Target, a cupin from Thermotogota: MKAKIFKNIFENMAGQDITVHGGTYIKIAEIENLEGEPEIHESYTDVYIVIGGKGILYIGEKLKSLVEISRGELRGKEIEDAERFELSKDSIVVIPHGTAHKLDVKGKMKLIVLKVKS

Starting antibody Fv, with the heavy (H:) and light (L:) chains each numbered sequentially: VH: EVKLLESGGGLVKPGGSLKLSCTASGITVSKYTMSWVRQIPEKRLEWVASIFKNGQTSYPDSVAGRFTISRDNVRNILYLQMSSLRSEDTALYYCARGFQTDYWGQGTLVTVSS VL: DIVMTQAAFSNPVTLGTSASISCRSTKSLVDSDGKNQLYWYLQKPGQSPQLLIYQGSNRASGVPNRFSSSGSGTDFTLRISRVEAEDVGVYYCAQSRESPPTFGGGTKLEIK

This is the structural model for those sequences.
């Protein structure tokens, strides 16, 4: 395996995935005015690295009106008893697999998402 | 080879209870979402329960509070406990793998009649 | 709930020709990842349903390429090229975009 170097990632890599190893990958996200759908990832731990902007993250254990849109990928309408967290530049968030989460963004946010295969 | 085999169907009076079983081989039921789907005798398919990998369960309003999906991970068996049965619950009940129901058993017939 | 609508019968087809089966939903089936949560099943006489197409247009394992699905959002079509006698049965569309997942009423494929 050779080292890979990516520069100017929000100009060059937005909307693209970077393969790491063993199913682990990185998403480069430029987000504008997002009202997120609540999610559970059964097989991925999400690591958010906020490069710029602000967002509100909701965290919980259960989703109402659960559906599974692909194996291990759950969606729902509402997170039960959600905790609310404000995110800004220089925030790192670790969302374990099986954890309900929803990200809302008013305005713009630059986000790196490391999806760790679990 | 995946095999899903339902059992426990039969004739029951309105208001009665019945417990369906689905014996699985070739898969581990705890590693998948597992579902029950029923087929009304004419043609209609209706989802009735799912148990997700994390143990959460889900039901349509038509059976919520009356049906309970569960699993025995040691014996690799999926269950559907049905209570307060009504004539409209008469159907062929299928055990299925996944929320998308990508593999189906042969079904077990439940008849709810006076 | 999302209602899935199919005609109860297709036009009868001659063996070796093409058939098309339509399915319509009351709401868009596009999920937050941009995929259509639309599924097709075949129930052959005396058998349980079997999955043909998942997530809009992907063929399930072992399904011949003469089966294809097209459409997006609310309107979908299953096409069967070179219809064979073994294709006889009832075809169901289904959605898993929202709870409860729902099935269409089925379309019976008939051979002339």
């Amino acid at each position: 395996m050779k080292a890979k170097i990516f520069k100017n990632i929000f100009e060059n890599m937005a909307g693209q995935d970077i393969t790491v190893h063993g199913g682990t990958y990185i998403k480069i996200a430029e987000i504008e005015n997002l009202e997120g759908e609540p999610e559970i990832h059964e097989s991925y731990t999400d690591v958010y690295i906020v490069i710029g902007g602000k967002g509100i993250l909701y965290i919980g254990e259960k989703l109402k009106s659960l559906v599974e849109i692909s194996r291990g990928e759950l969606r729902g309408k509402e997170i039960e008893d959600a905790e609310r967290f404000e995110l800004s530049k220089d925030s790192i968030v670790v969302i374990p697999h099986g954890t309900a989460h929803k990200l809302d963004v008013k305005g713009k946010m630059k986000l790196i998402v490391l999806k760790v295969k679990s | 080879e995946v095999k899903l085999l339902e059992s426990g169907g039969g004739l029951v009076k309105p208001g009665g209870s019945l417990k369906l079983s689905c014996t699985a081989s070739g898969i581990t039921v705890s590693k998948y979402t597992m579902s029950w789907v029923r087929q009304i005798p004419e043609k209609r398919l209706e989802w009735v329960a799912s148990i997700f990998k994390n143990g959460q369960t889900s039901y349509p309003d038509s059976v919520a509070g009356r049906f309970t999906i569960s699993r025995d991970n040691v014996r690799n068996i999926l269950y559907l406990q049905m209570s307060s049965l009504r004539s409209e619950d008469t159907a062929l009940y299928y055990c299925a793998r996944g929320f998308q129901t990508d593999y189906w058993g042969q079904g077990t017939l439940v008849t709810v009649s006076s | 709930d999302i209602v899935m609508t199919q005609a109860a019968f297709s036009n009868p087809v001659t063996l070796g020709t093409s058939a098309s089966i339509s399915c319509r939903s009351t709401k868009s089936l596009v999920d937050s990842d941009g995929k259509n949560q639309l599924y097709w099943y075949l129930q052959k006489p005396g058998q349980s349903p079997q999955l043909l197409i998942y997530q809009g247009s992907n063929r399930a394992s072992g399904v011949p390429n003469r089966f294809s699905s097209s459409g997006s959002g609310t309107d979908f079509t299953l096409r069967i090229s070179r219809v064979e006698a073994e294709d006889v049965g009832v075809y169901y569309c289904a959605q898993s975009r929202e709870s409860p997942p729902t099935f269409g009423g089925g379309t019976k494929l008939e051979i002339k």

All structures and mutational effects were predicted by computation, and none was measured experimentally.

## Trial 1

H:F99R replaced a CDR-H3 phenylalanine that rested against V67 and E68 of the target (whose residues carry no prefix). The mutant was predicted to fall far below the parent sequence, the best design up to that point. Arginine kept only the V67 contact, and several light-chain hydrogen bonds disappeared. A flexible, charged side chain was probably a poor substitute for a flat hydrophobic ring.

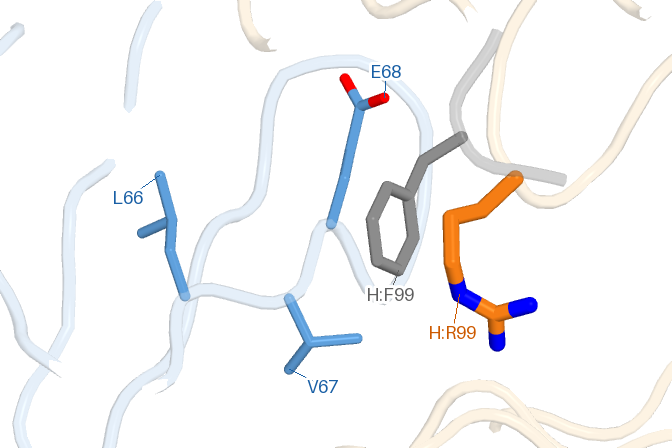
H:F99R beside L66, V67 and E68, with the old side chain gray, the new one orange and target residues blue. Only one of the repeated predictions is pictured each time, with dashes for its possible hydrogen bonds; the text counts only contacts that most of the models share.

## Trial 2

H:N54K+H:Q56Y altered CDR-H2, where the asparagine grazed I40 and E42 and the glutamine lay against K62 and L66. Predicted affinity was preserved. Lysine reached G98, while tyrosine kept the L66 contact and hydrogen-bonded to the E61 backbone. These gains may only have offset the lost contacts, and the parent sequence was retained.

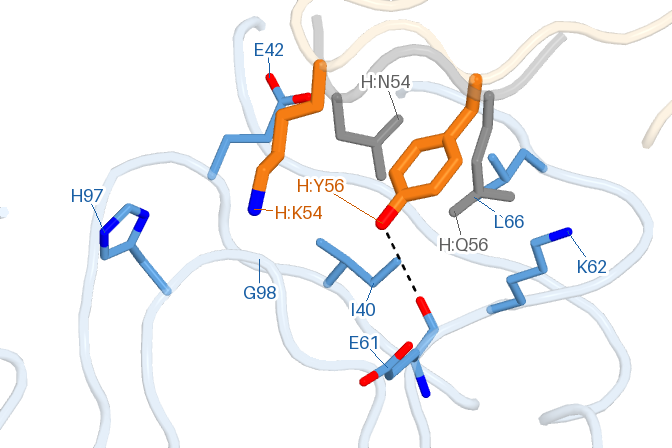
H:N54K+H:Q56Y with I40, E42, E61, K62, L66 and G98.

## Trial 3

H:T33F+L:D31Q replaced a CDR-H1 threonine hydrogen-bonded to E68 and a CDR-L1 aspartate touching I69. The modelled binder engaged the target far less tightly than the parent sequence. Phenylalanine contacted L66, E68 and L74 but could not form the hydrogen bond, and glutamine still touched I69. Bulk at H:33 may have disturbed the fit, although the two mutations were not separated.

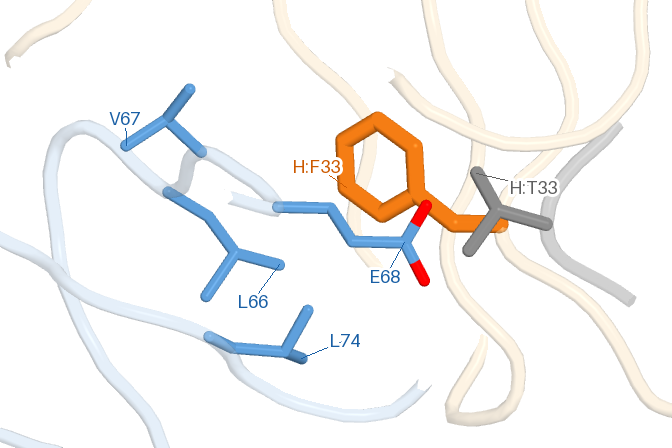
H:T33F with L66, V67, E68 and L74.

## Trial 4

L:R97Y+L:S99W changed CDR-L3, where the arginine formed a salt bridge with E37 and the serine touched S65. The pair was predicted to underperform the parent sequence. Tyrosine only brushed V67, and tryptophan found no partner beyond S65. Losing the charge pair was a plausible cause, though the bulky tryptophan may have contributed.

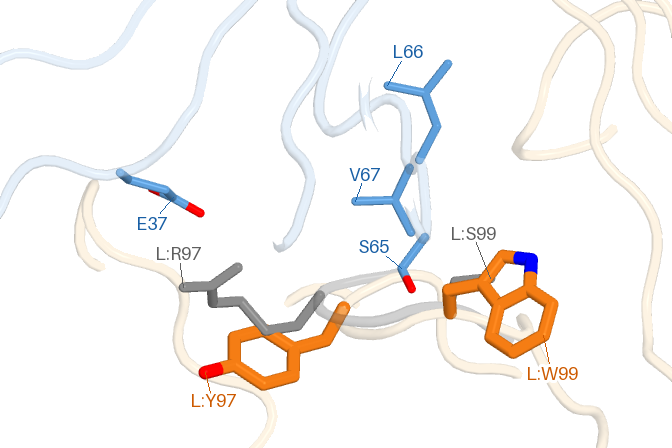
L:R97Y+L:S99W with E37, S65, L66 and V67.

## Trial 5

H:F52Y+H:F99Y added a hydroxyl to each of two rings, the first lying on L66, E68 and L74 and the second on V67 and E68. Computed affinity slipped. H:Y52 lost contact with E68, while H:Y99 kept its partners and hydrogen-bonded to the L66 backbone. That bond may not have repaid the cost of placing polar groups in a closely packed region.

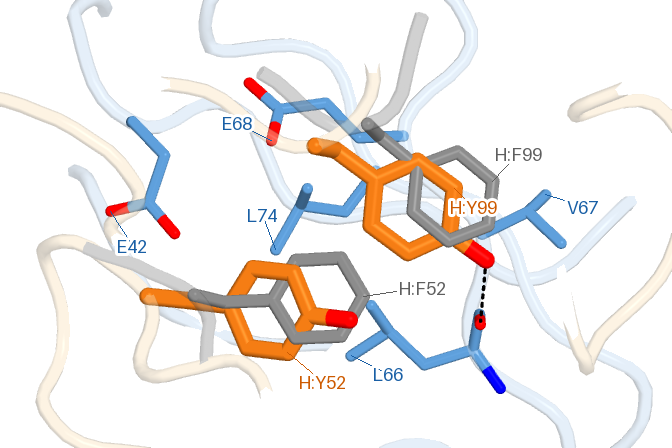
H:F52Y+H:F99Y with L66, V67, E68 and L74.

## Trial 6

H:Q56E introduced a negative charge where glutamine contacted K62 and L66. The mutant was expected to bind about as tightly as the parent sequence, which was kept. Glutamate made only marginal contact with either residue and formed no salt bridge with K62, suggesting that the original contacts contributed little.

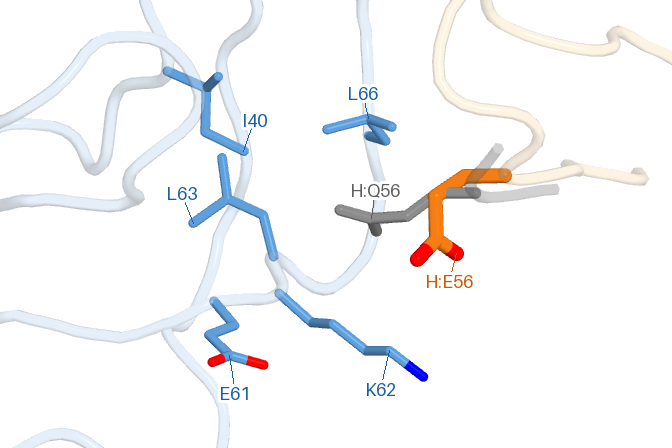
H:Q56E with I40, E61, K62 and L66.

## Trial 7

H:N54L replaced the asparagine at the fringe of I40 and E42. It outperformed the parent sequence in the prediction and was carried forward. Leucine settled against E42, the backbones of H:L54 and H:K53 both hydrogen-bonded to that residue, and the H:K31 backbone bonded to R71. A moderately sized nonpolar side chain probably helped seat the loop against E42.

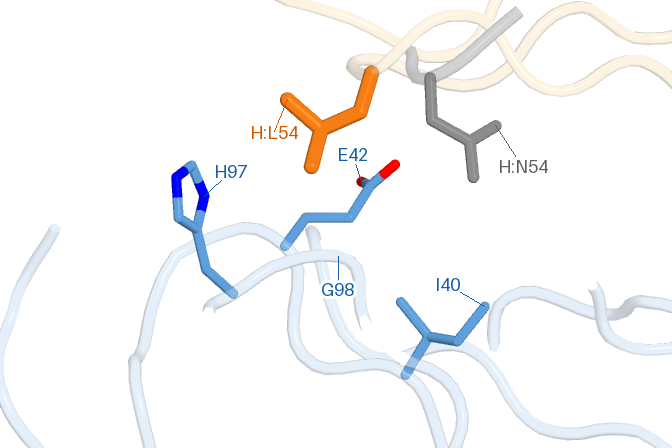
H:N54L with I40, E42, H97 and G98.

## Trial 8

L:K35R exchanged a CDR-L1 lysine that scarcely reached S70. Predicted affinity held steady, and the mutation was not adopted. Arginine only skimmed I69 and S70, so the position seemed too peripheral for this conservative change to matter.

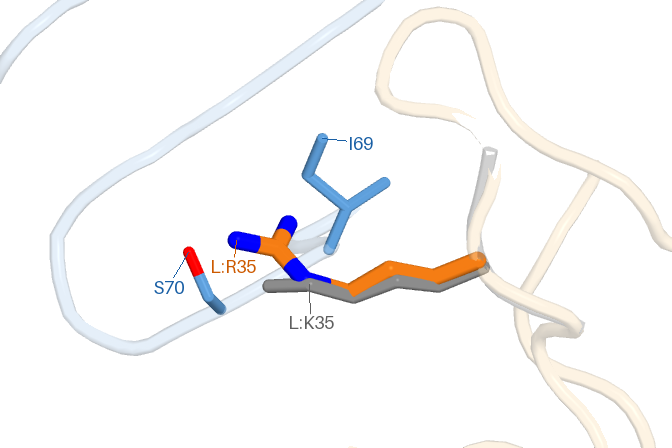
L:K35R with I69 and S70.

## Trial 9

L:S32T+L:D33Y replaced a serine hydrogen-bonded to E37 and R75 and an aspartate salt-bridged to R75. The modelled binder held the target about as tightly as the parent sequence, which remained in place. Threonine leaned on E37, while tyrosine contacted I69 and hydrogen-bonded to R75. New packing may have balanced the lost polar interactions.

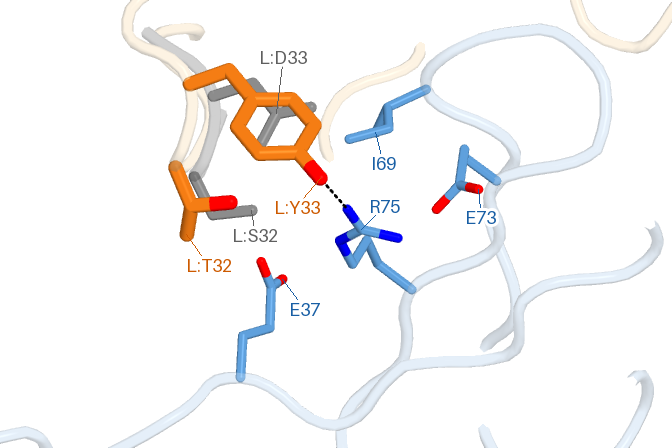
L:S32T+L:D33Y with E37, I69 and R75.

## Trial 10

L:Q37L+L:E98R removed a CDR-L1 glutamine that touched I69 and hydrogen-bonded to its backbone, along with a CDR-L3 glutamate paired with K77. The combination was predicted to match the parent sequence and was not kept. Leucine still touched I69, but arginine placed a positive charge near K77, and L:S32 lost its hydrogen bonds. The contacts did not explain this tolerance.

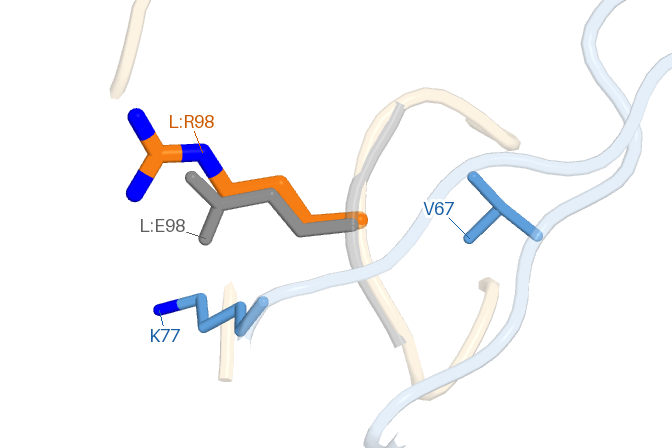
L:E98R with V67 and K77.

## Trial 11

H:F52I+H:F99L put aliphatic side chains in place of the two rings covering L66, V67, E68 and L74. Computed affinity fell below that of the parent sequence. Leucine retained V67 and E68, but isoleucine lost E68, and the backbone hydrogen bonds from H:K31 and H:L54 disappeared. Hydrophobicity alone appeared insufficient, with ring shape probably mattering at one or both sites.

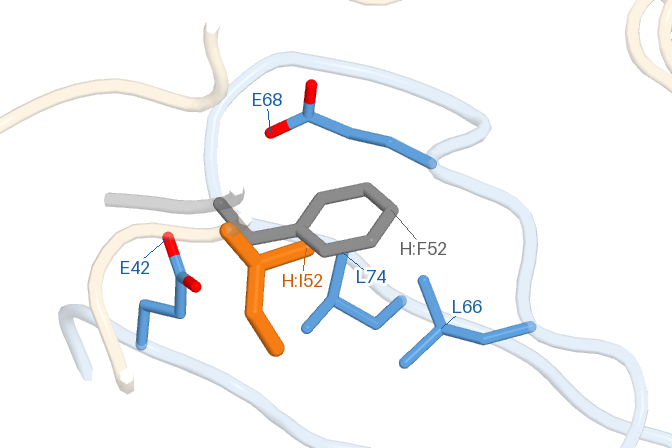
H:F52I with E42, L66, E68 and L74.

## Trial 12

H:K53R+H:Q56R changed CDR-H2, where the lysine hydrogen-bonded to S43 and, through its backbone, to E42, and the glutamine touched L66. The double mutant was predicted to bind more tightly and became the parent sequence. H:R53 added a salt bridge and further contacts with E42, though it approached the like-charged R71. H:R56 lay against I40 and L66 and hydrogen-bonded to the backbones of E61 and G98. Arginine's reach and multiple hydrogen-bond donors could have helped at either site.

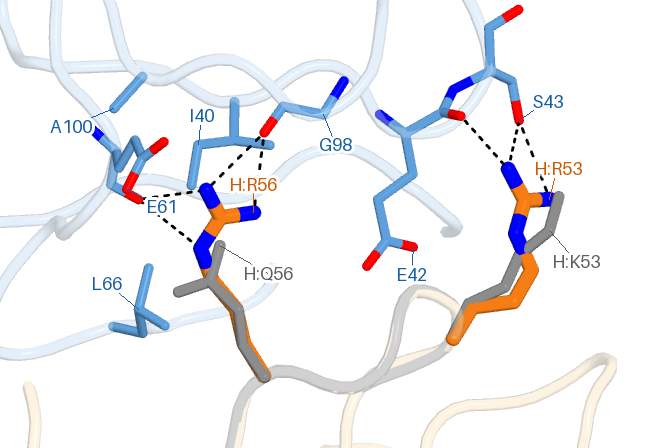
H:K53R+H:Q56R with I40, E42, S43, E61, L66 and G98.

## Trial 13

H:R53K reverted the arginine that engaged E42 and S43, leaving H:R56 in place. The revertant matched the parent sequence in the prediction, and H:R53 was retained. Lysine lost the salt bridge but kept hydrogen bonds to both residues and avoided the close approach to R71. This pointed to H:Q56R as the main source of the preceding gain.

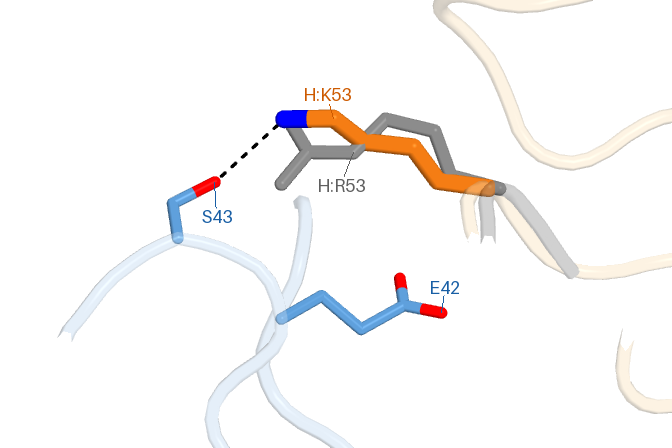
H:R53K with E42 and S43.

## Trial 14

L:S32G removed the hydroxyl that hydrogen-bonded to E37 and R75. Expected affinity was essentially unchanged, and the parent sequence stood. Glycine made almost no contact, so these bonds appeared dispensable, perhaps because water could replace them.

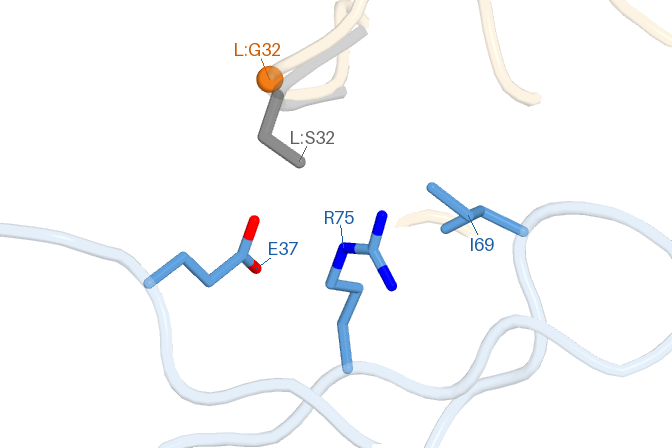
L:S32G with E37, I69 and R75.

## Trial 15

H:Y32W enlarged the CDR-H1 ring that rested on R71. The modelled binder engaged the target about as tightly as the parent sequence and did not replace it. Tryptophan contacted the same residue and no other, so its extra surface apparently went unused.

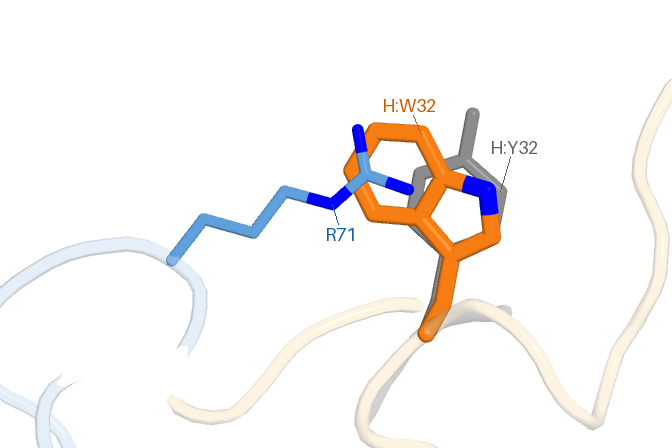
H:Y32W with R71.

## Trial 16

H:Y32V+L:E98G shortened both the tyrosine on R71 and the glutamate salt-bridged to K77. The pair was predicted to be level with the parent sequence and was set aside. Both contacts largely vanished, as did the salt bridge between H:R53 and E42, while H:L54 regained a backbone bond to E42. Together with the earlier variants, this suggested that neither mutated position contributed much.

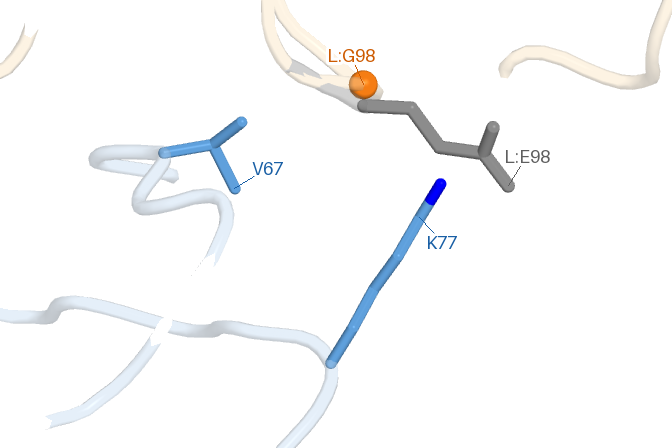
L:E98G with V67 and K77.

## Trial 17

H:L54F placed an aromatic ring where leucine lay against E42. Predicted affinity declined relative to the parent sequence. Phenylalanine still touched E42, but H:R53 lost the hydrogen bond from its backbone to that residue, and L:E98 lost its salt bridge. The larger ring probably shifted the loop from the position that leucine allowed.

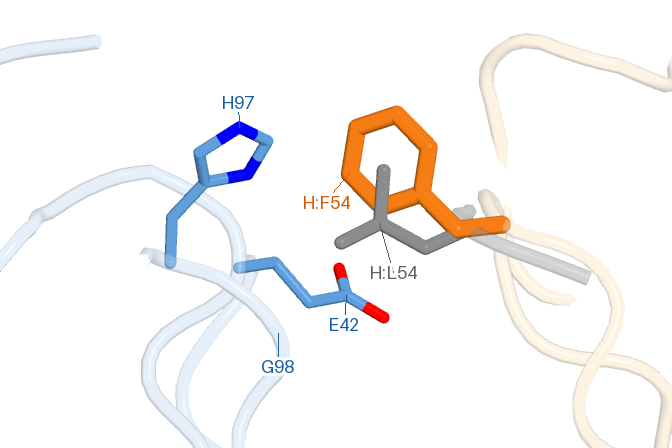
H:L54F with E42, H97 and G98.

## Final design

The best design overall carried H:K53R+H:N54L+H:Q56R, all in CDR-H2. It had a confidently modelled interface and was predicted to bind far better than the starting antibody.

Final sequence: VH: EVKLLESGGGLVKPGGSLKLSCTASGITVSKYTMSWVRQIPEKRLEWVASIFRLGRTSYPDSVAGRFTISRDNVRNILYLQMSSLRSEDTALYYCARGFQTDYWGQGTLVTVSS VL: DIVMTQAAFSNPVTLGTSASISCRSTKSLVDSDGKNQLYWYLQKPGQSPQLLIYQGSNRASGVPNRFSSSGSGTDFTLRISRVEAEDVGVYYCAQSRESPPTFGGGTKLEIK

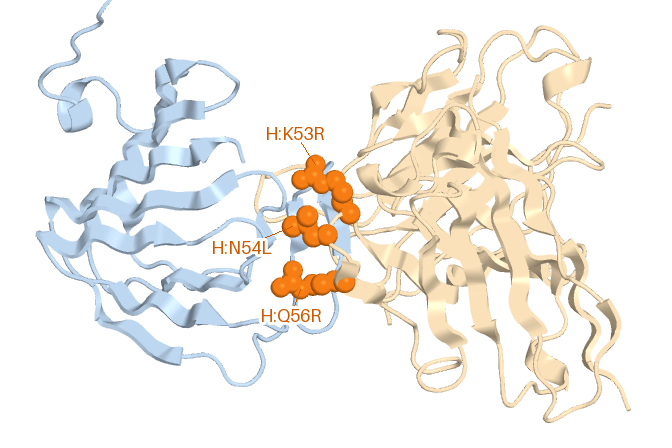
The final complex, with the target pale blue, the binder pale orange and the side chains that differ from the start shown as orange spheres.

The predictions favored phenylalanines at H:52 and H:99, covering the target's L66, V67, E68 and L74. Arginine at H:99 was strongly disfavored, and replacing both rings with tyrosines or aliphatic residues also lowered predicted affinity. The small, polar H:T33 at E68 and the positive L:R97 at E37 appeared worth keeping, with bulky aromatics best avoided there, although each was changed only alongside another mutation.

The modelled gains came from CDR-H2. Position H:54 favored leucine against E42 over asparagine or the larger phenylalanine. Position H:56 favored arginine, which could lie along I40 and L66 while bonding to the backbones of E61 and G98, and H:53 accepted either lysine or arginine. By contrast, H:32, L:32, L:33, L:35, L:37 and L:98 tolerated the changes tried without benefit. Overall, the predictions favored an intact aromatic core and a closely seated CDR-H2 over added bulk or extra contacts elsewhere.